# Designing a minibinder for a Maricaulis STAS/SEC14 domain-containing protein

The target is a STAS/SEC14 domain-containing protein from Maricaulis.

Target sequence: MEGVDMRIHGSVLEIRTEGERTHANGSSAANTFESFLLAMDPPGVLFDIRGAHYVFSDLEWQERARSLARMCQGRLMTVVDREDQSEQTRAVLDIHTERGGRGRAFRSRAKALEWMRDMLAQA

Starting binder sequence: SLREDLLEILDNMSEEDIEELRKKVSKYAKPFIGEDGKTYYVFSFGDEPPSDTEVVGAILFALYASLQ

In silico complex, binder last:
């Protein structure tokens, strides 16, 4: 499937992106994600970007990373990525942790969810 | 807040209203039965941006489903 999926796993809002992600359709996805975030107010967020190919300049990605980090401020964050996406993941997670947030990258969705459950239970 | 507004709307909806909402959002909200026997939903959007009305319907139903 191309586009965006959202799933709610108890305390975690998951967003999975698939296919070619442009500035335009990425902005639409980000707006929809923000609406779900505001409605659900979850303590944790999981970004699964493994299926996505972002057609973003470095500056565009930095702007998106800053926006995502702002939306997720105060929330536990994970990114599930491929090895070739580690720079994209670092861009988001570095800003998040700079702002005092907790976040981590994983190659496995199951491991990300397990870690989030453990972290949220300790709170 | 958006969440409080949505909760108020849900409080005023009958079972019939909820079923109508489910049908309206069925393009985006796909059900599945978990191993525990409960119904869960995946909210899927393609590359075409959903309208504001479609987004509001989807998040209203997402909130409803989360409370069951």
């Amino acid at each position: 499937m191309e586009g965006v999926d959202m799933r709610i796993h108890g305390s975690v809002l998951e967003i999975r992106t698939e296919g070619e992600r442009t500035h335009a359709n990425g902005s639409s996805a980000a707006n929809t994600f923000e609406s779900f975030l505001l409605a659900m107010d979850p303590p944790g967020v999981l970004f699964d970007i493994r299926g996505a190919h972002y057609v973003f300049s470095d500056l565009e990605w930095q702007e998106r990373a800053r926006s995502l980090a702002r939306m997720c401020q105060g929330r536990l964050m994970t990114v599930v990525d491929r090895e070739d996406q580690s720079e994209q993941t670092r861009a988001v997670l570095d800003i998040h942790t700079e702002r005092g947030g907790r976040g981590r990258a994983f190659r496995s969705r199951a491991k990300a969810l397990e870690w989030m459950r453990d972290m949220l239970a300790q709170a | 807040s958006l969440r409080e507004d949505l909760l108020e709307i849900l409080d005023n909806m009958s079972e019939e209203d909820i079923e109508e909402l489910r049908k309206k959002v069925s393009k985006y909200a796909k059900p599945f039965i978990g191993e525990d026997g409960k119904t869960y939903y995946v909210f899927s959007f393609g590359d075409e941006p959903p309208s504001d009305t479609e987004v509001v319907g989807a998040i209203l139903f997402a909130l409803y489903a989360s409370l069951q």

All structures here are computed, so every effect on binding is a prediction rather than a measurement.

## The strands and the loop

Is Val42→Thr likely to make the binder stickier toward the target? Yes, likely stickier. On the binder's second strand, valine rests against the target's Asp5 and Arg7. Threonine keeps both contacts and adds a hydrogen bond to Arg7, so a similar shape with a hydroxyl seems to suit these charged neighbors. The binder's Phe32 and Tyr40 also pick up contact with the target's His9. This design becomes the parent, the best so far and the base for the next step.

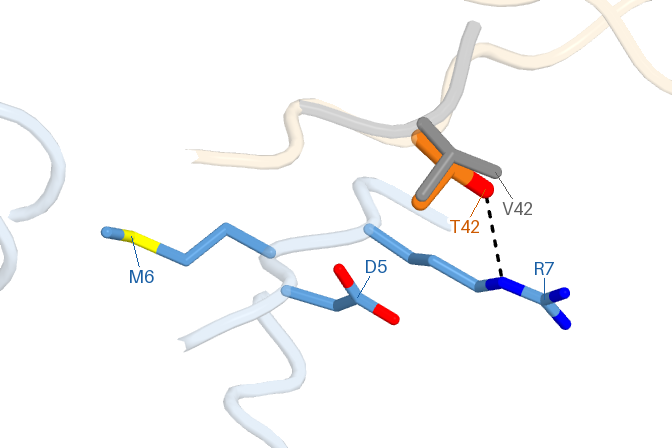
Val42→Thr beside the target's Asp5, Met6 and Arg7, with the old side chain gray, the new one orange and target residues blue. In every panel, a dashed line is a polar contact in that particular model; the text follows the consensus of the predictions, so the two can differ.

Does Pro49→Ser undermine what the parent does well? Yes, predicted binding falls sharply. This loop proline only grazes the target's Ser28, and serine makes no lasting contact. The binder's Gly46 gains a backbone hydrogen bond to the target's Glu2, but its Phe45 loses one to Val4, suggesting a shift in strand pairing.

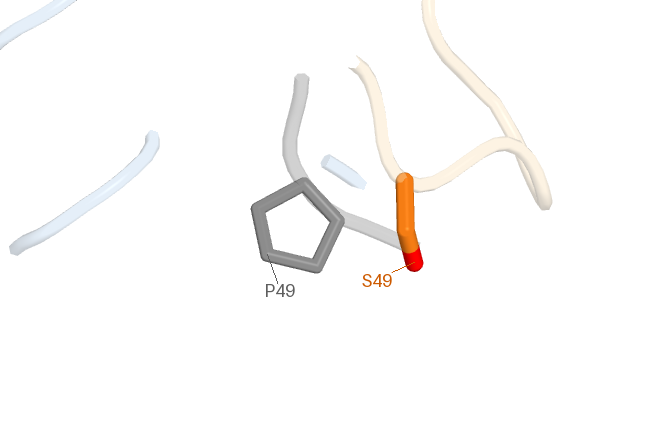
Pro49→Ser, with the old binder laid onto the new pose and no target residue near enough to draw.

Would Pro49→Asn leave the binder binding any differently? Yes, much more weakly in the model. Asparagine finds no stable partner either. Again the binder's Phe45 loses its backbone bond to the target's Val4, and its Ile59 leaves the target's Ala39. Proline's ring restricts the backbone and may hold this loop in a useful shape.

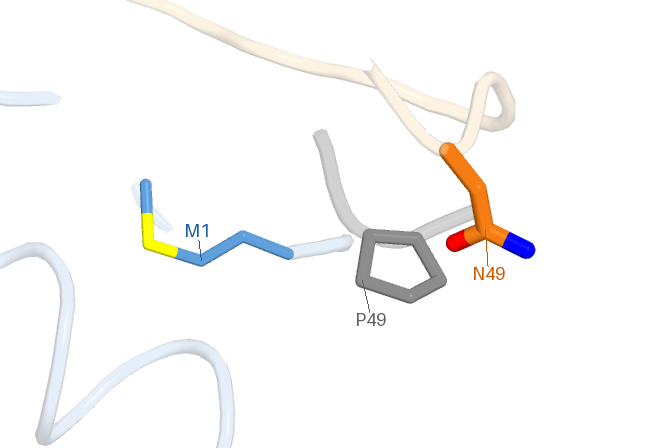
Pro49→Asn near the target's Met1, with the old binder laid onto the new pose.

After Phe32→Met, does the binder attach better than before? No, it is predicted to attach far less well. On the binder's first strand, phenylalanine lies against the target's Arg7 and His9. Flexible methionine keeps only Arg7, and the binder's Thr42 loses its hydrogen bond to that arginine. A flat ring may support Arg7 better.

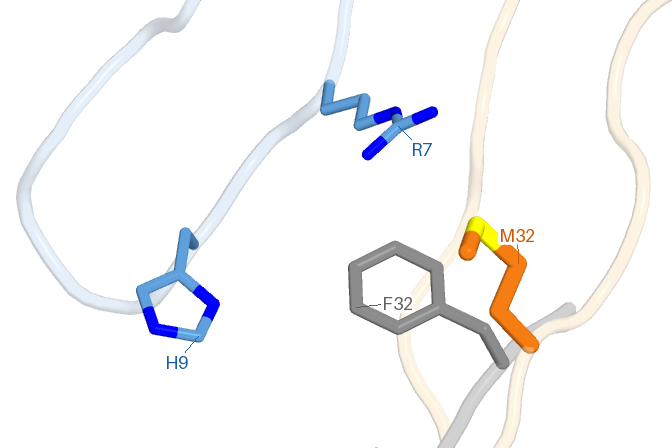
Phe32→Met beside the target's Arg7 and His9.

Is Pro50→Ala likely to make the binder stickier? No, likely less sticky. The loop's light touch on the target's Thr32 disappears, and the binder's Leu6 and Ile59 both come away from the target's Ala39. This proline, too, may matter mostly for loop shape.

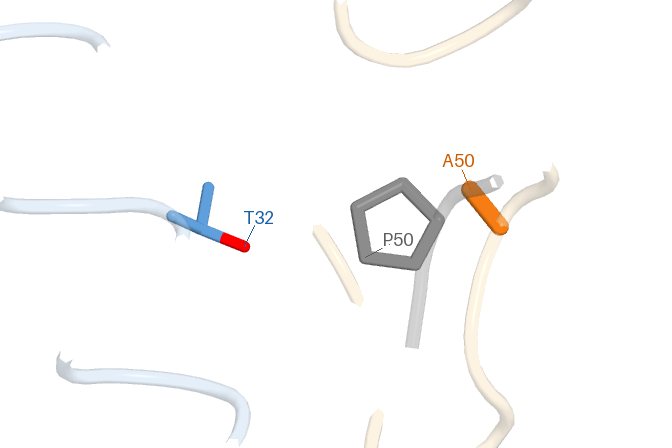
Pro50→Ala near the target's Thr32.

Does Phe45→Leu undermine the parent's hold? Yes, modeled binding is far weaker. Leucine preserves the second strand's backbone bond to the target's Val4 and its packing against Met6 and Thr32, but no longer reaches Phe36. The neighboring binder residue, Phe43, also loses the target's Ile8. This largely hydrophobic patch appears to need the larger aromatic side chain.

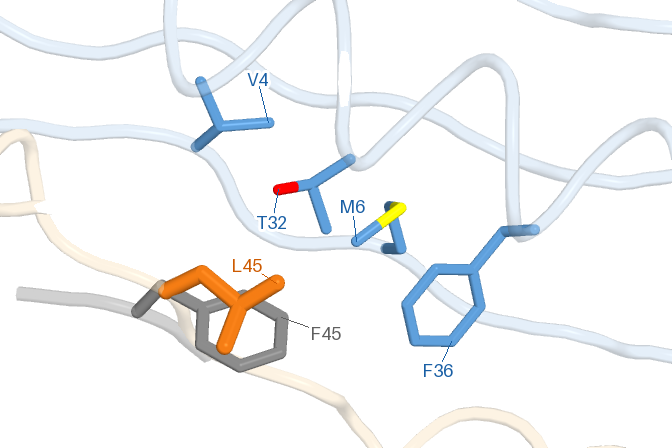
Phe45→Leu among the target's Val4, Met6, Thr32 and Phe36.

## Around the target's Thr32–Ala39 helix and Arg7

Would Leu6→Val + Ile59→Glu change how the binder binds? Yes, it is predicted to bind much more weakly, and no reliable pose emerges. In the parent, these residues from the first and third helices both meet the target's Ala39, with Ile59 also covering Ser35 and Phe36. Shortening one and putting a charge on the other plausibly spoils that hydrophobic fit, though their effects cannot be separated.

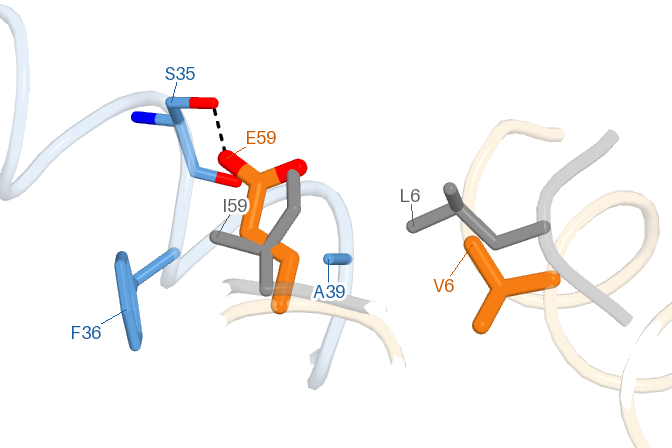
Leu6→Val + Ile59→Glu with the target's Ser35, Phe36 and Ala39.

With Pro49→Phe, does the binder attach better? No, far less well in the model. Phenylalanine lies against the target's Ser28, Ala29 and Thr32, much more contact than proline makes, yet the binder's Leu6 and Ile59 lose the target's Ala39. Extra local packing apparently cannot replace proline's influence on the backbone.

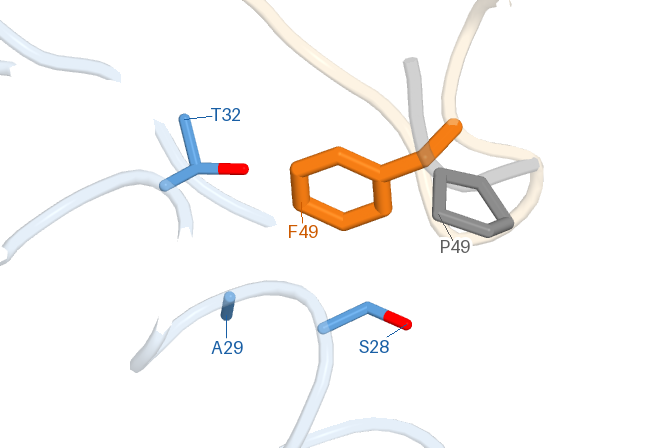
Pro49→Phe beside the target's Ser28, Ala29 and Thr32.

Is Asp47→Glu + Ala58→Ser likely to make the binder stickier? No, likely unchanged. The loop's Asp47 has no consistent partner in this comparison, while the longer glutamate reaches the target's Glu2, adding contact but bringing like charges together. On the third helix, serine skims the target's Phe36 just as alanine does. The parent stays.

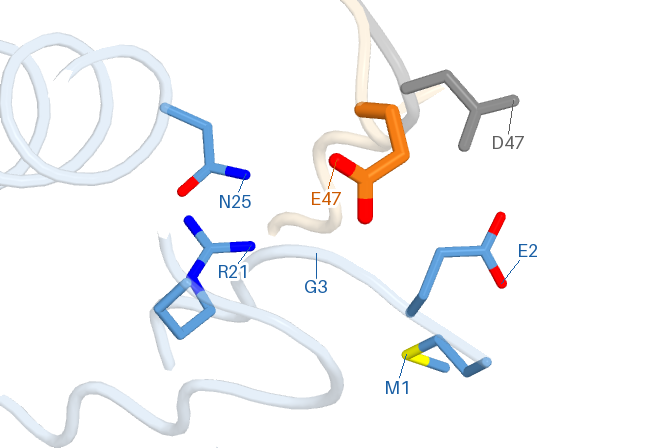
Asp47→Glu near the target's Met1, Glu2, Gly3, Arg21 and Asn25.

Does Phe32→Leu undermine the parent? Yes, severely, according to the prediction. Like methionine, leucine keeps the target's Arg7 and loses His9. A new contact between the binder's Tyr40 and the target's Ile8 does not compensate. Hydrophobicity alone seems insufficient here.

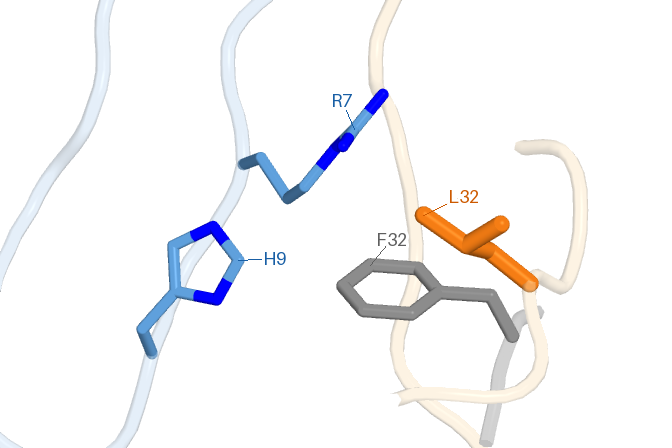
Phe32→Leu beside the target's Arg7 and His9.

Would Phe32→Tyr leave the binder binding any differently? Yes, it is expected to bind more strongly. Tyrosine also keeps the target's Arg7 and loses His9, so losing His9 cannot by itself explain the methionine and leucine results. The likelier requirement is an aromatic ring against arginine's flat, charged group. Elsewhere, the binder's Leu2 gains packing on the target's Leu38, and its Phe45 on Val4. This is the new parent.

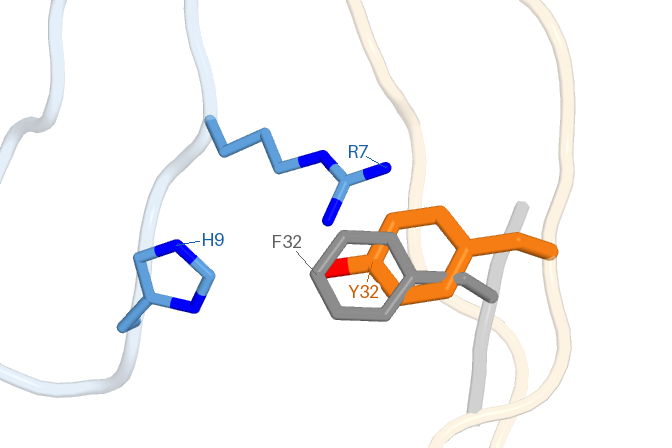
Phe32→Tyr beside the target's Arg7 and His9.

After Val55→Asn, does the binder attach better? No, it is predicted to attach less well. Both side chains, on the third helix, merely brush the target's Thr32 and Ser35. The losses lie elsewhere: the binder's Leu2, Phe45 and Ile59 give up the target's Leu38, Val4 and Ala39, respectively. Valine may help seat the helix in a way polar asparagine cannot.

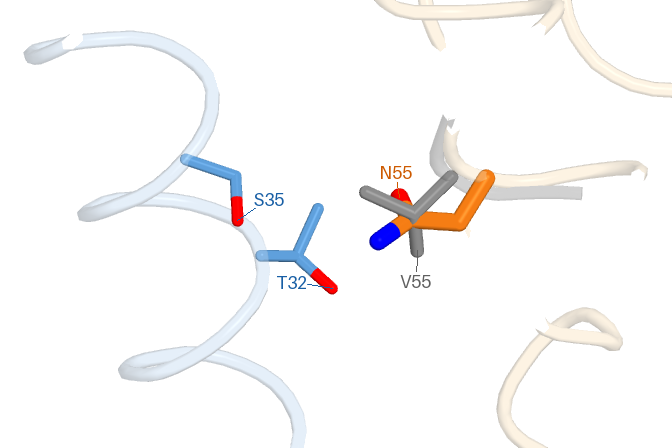
Val55→Asn near the target's Thr32 and Ser35.

Is Thr42→Asp + Pro49→Gly likely to make the binder stickier? No, likely far less sticky, with no dependable pose to inspect. Aspartate replaces the threonine that bonds to the target's Arg7 and could repel the nearby Asp5. Glycine probably loosens a loop where other replacements for proline have fared badly. Either or both could be responsible.

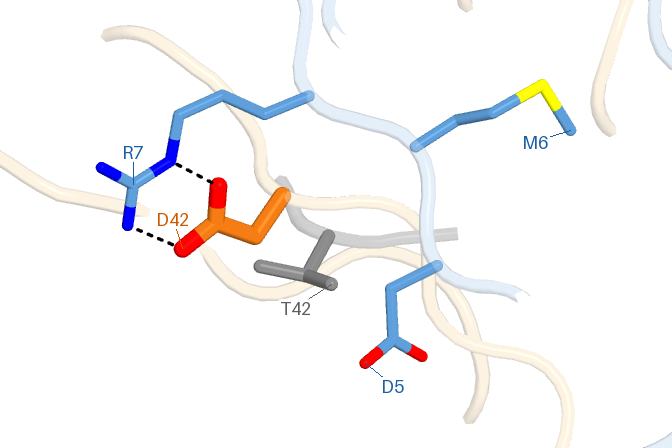
Thr42→Asp with the target's Asp5, Met6 and Arg7.

## The third helix and its neighbors

Does Gly57→Asp + Ala58→Asn undermine the parent? No, it builds on it, with stronger predicted binding. Position 57 has no lasting target contact before or after, and Asn58 only skims the target's Phe36, against which alanine packs. These contacts do not explain the gain, and neither substitution can be credited alone. Both carry forward into the new parent.

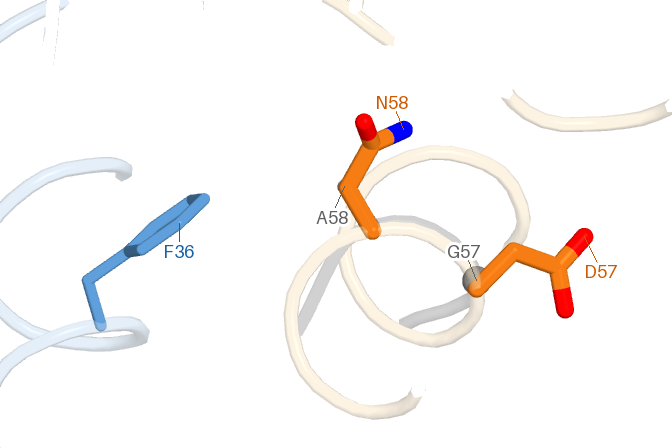
Gly57→Asp + Ala58→Asn near the target's Phe36.

Would Leu2→Tyr + Val55→Asn change how the binder binds? Yes, it binds more weakly in the model. On the first helix, tyrosine keeps leucine's contacts with the target's Leu38 and Ala39, while Asn55 brushes Thr32 but no longer Ser35. The binder's Phe45 and Ile59 lose packing on Val4 and Ala39, as with Val55→Asn alone, so tyrosine need not be the cause.

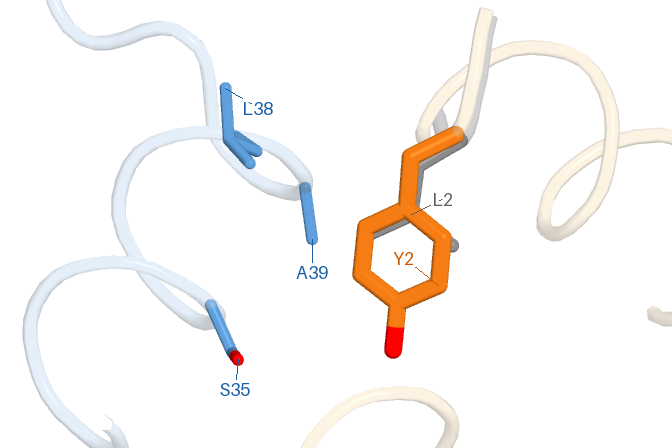
Leu2→Tyr beside the target's Ser35, Leu38 and Ala39.

With Asp47→Asn + Ile59→Ala, does the binder attach better? No, it is predicted to attach about as before. In this parent, Asp47 forms a salt bridge with the target's Arg21 and touches Asn25, but sits near the like-charged Glu2. Neutral asparagine hydrogen-bonds to all three. Meanwhile, Ala59 keeps the target's Phe36 but loses Ser35 and Ala39. A gain in the loop may offset a loss on the helix, and the parent stays.

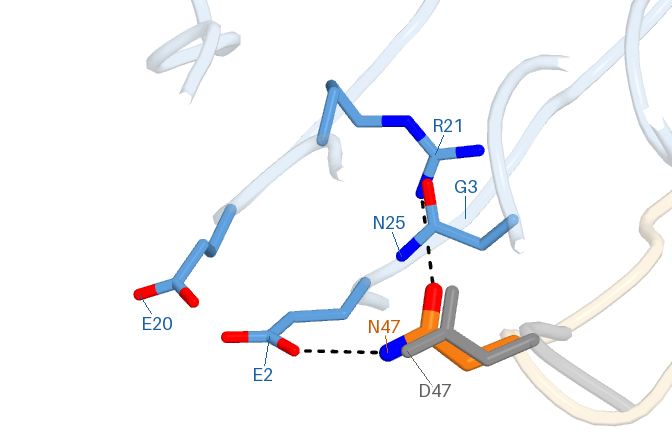
Asp47→Asn near the target's Glu2, Gly3, Glu20, Arg21 and Asn25.

Is Val55→Asn alone likely to make this parent stickier? No, likely less sticky. Where valine barely meets the target's Thr32 and Ser35, asparagine now hydrogen-bonds to Ser35. However, the binder's Phe45 loses packing on Val4 and Met6, and its Leu2 loses Ala39. The new bond seems not to repay the disturbed packing.

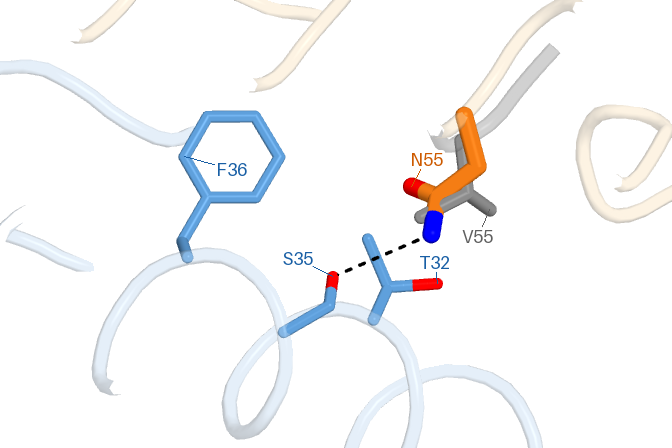
Val55→Asn near the target's Thr32, Ser35 and Phe36.

Does Ala62→Val undermine the parent? Yes, predicted binding drops steeply. Alanine on the third helix sits against the target's Phe36, and valine reaches Met40 as well. Other contacts rearrange: the binder's Phe43 trades the target's Ile8 for Thr32, and its Phe45 trades Phe36 for Ala29. The branched side chain probably crowds a snug spot and displaces both rings.

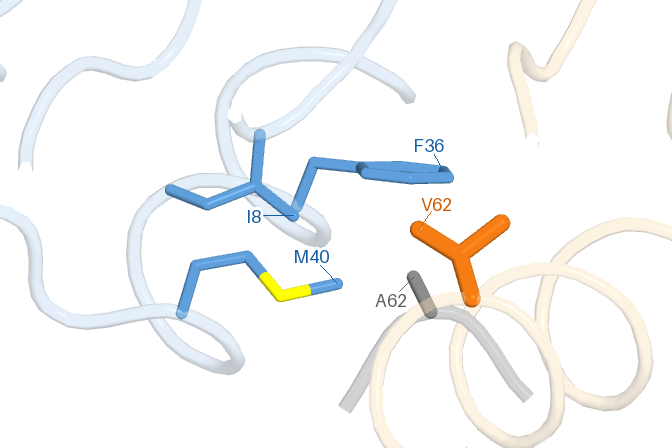
Ala62→Val among the target's Ile8, Phe36 and Met40.

## What this target wants from a binder

The best design carries Phe32→Tyr + Val42→Thr + Gly57→Asp + Ala58→Asn. It has a confidently modeled interface and far better predicted binding than the starting design.

Its sequence: SLREDLLEILDNMSEEDIEELRKKVSKYAKPYIGEDGKTYYTFSFGDEPPSDTEVVDNILFALYASLQ

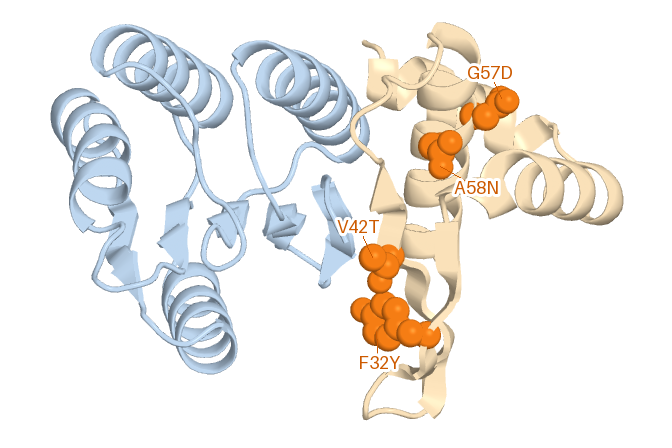
The final complex, with the target pale blue, the binder pale orange and side chains that differ from the start as orange spheres.

The predictions favor a binder strand paired with the target's Val4 and Met6 through the backbones of Phe45 and Phe43, with both rings against the target's Phe36. Beside the target's Arg7, they favor threonine at binder position 42 and an aromatic ring at 32, preferably tyrosine.

Along the target's helix, the binder's Leu2, Leu6, Ile59 and Leu63 supply hydrophobic contact from Ser35 to Met40, while its Arg3 hydrogen-bonds to the target's backbone. The models prefer a small alanine at binder position 62, valine over asparagine at 55, and Asp57 and Asn58 as a pair. Position 47 appears to tolerate other polar side chains, though these are tried only alongside other substitutions.

The predictions argue against replacing the binder's Pro49 or Pro50, swapping its rings at 32 or 45 for aliphatic side chains, or adding bulk at 62. Acidic residues at 42 and 59 are suspect, but each is seen only in a pair. Throughout, a new local contact tends not to pay when strand pairing or the surrounding hydrophobic packing is lost.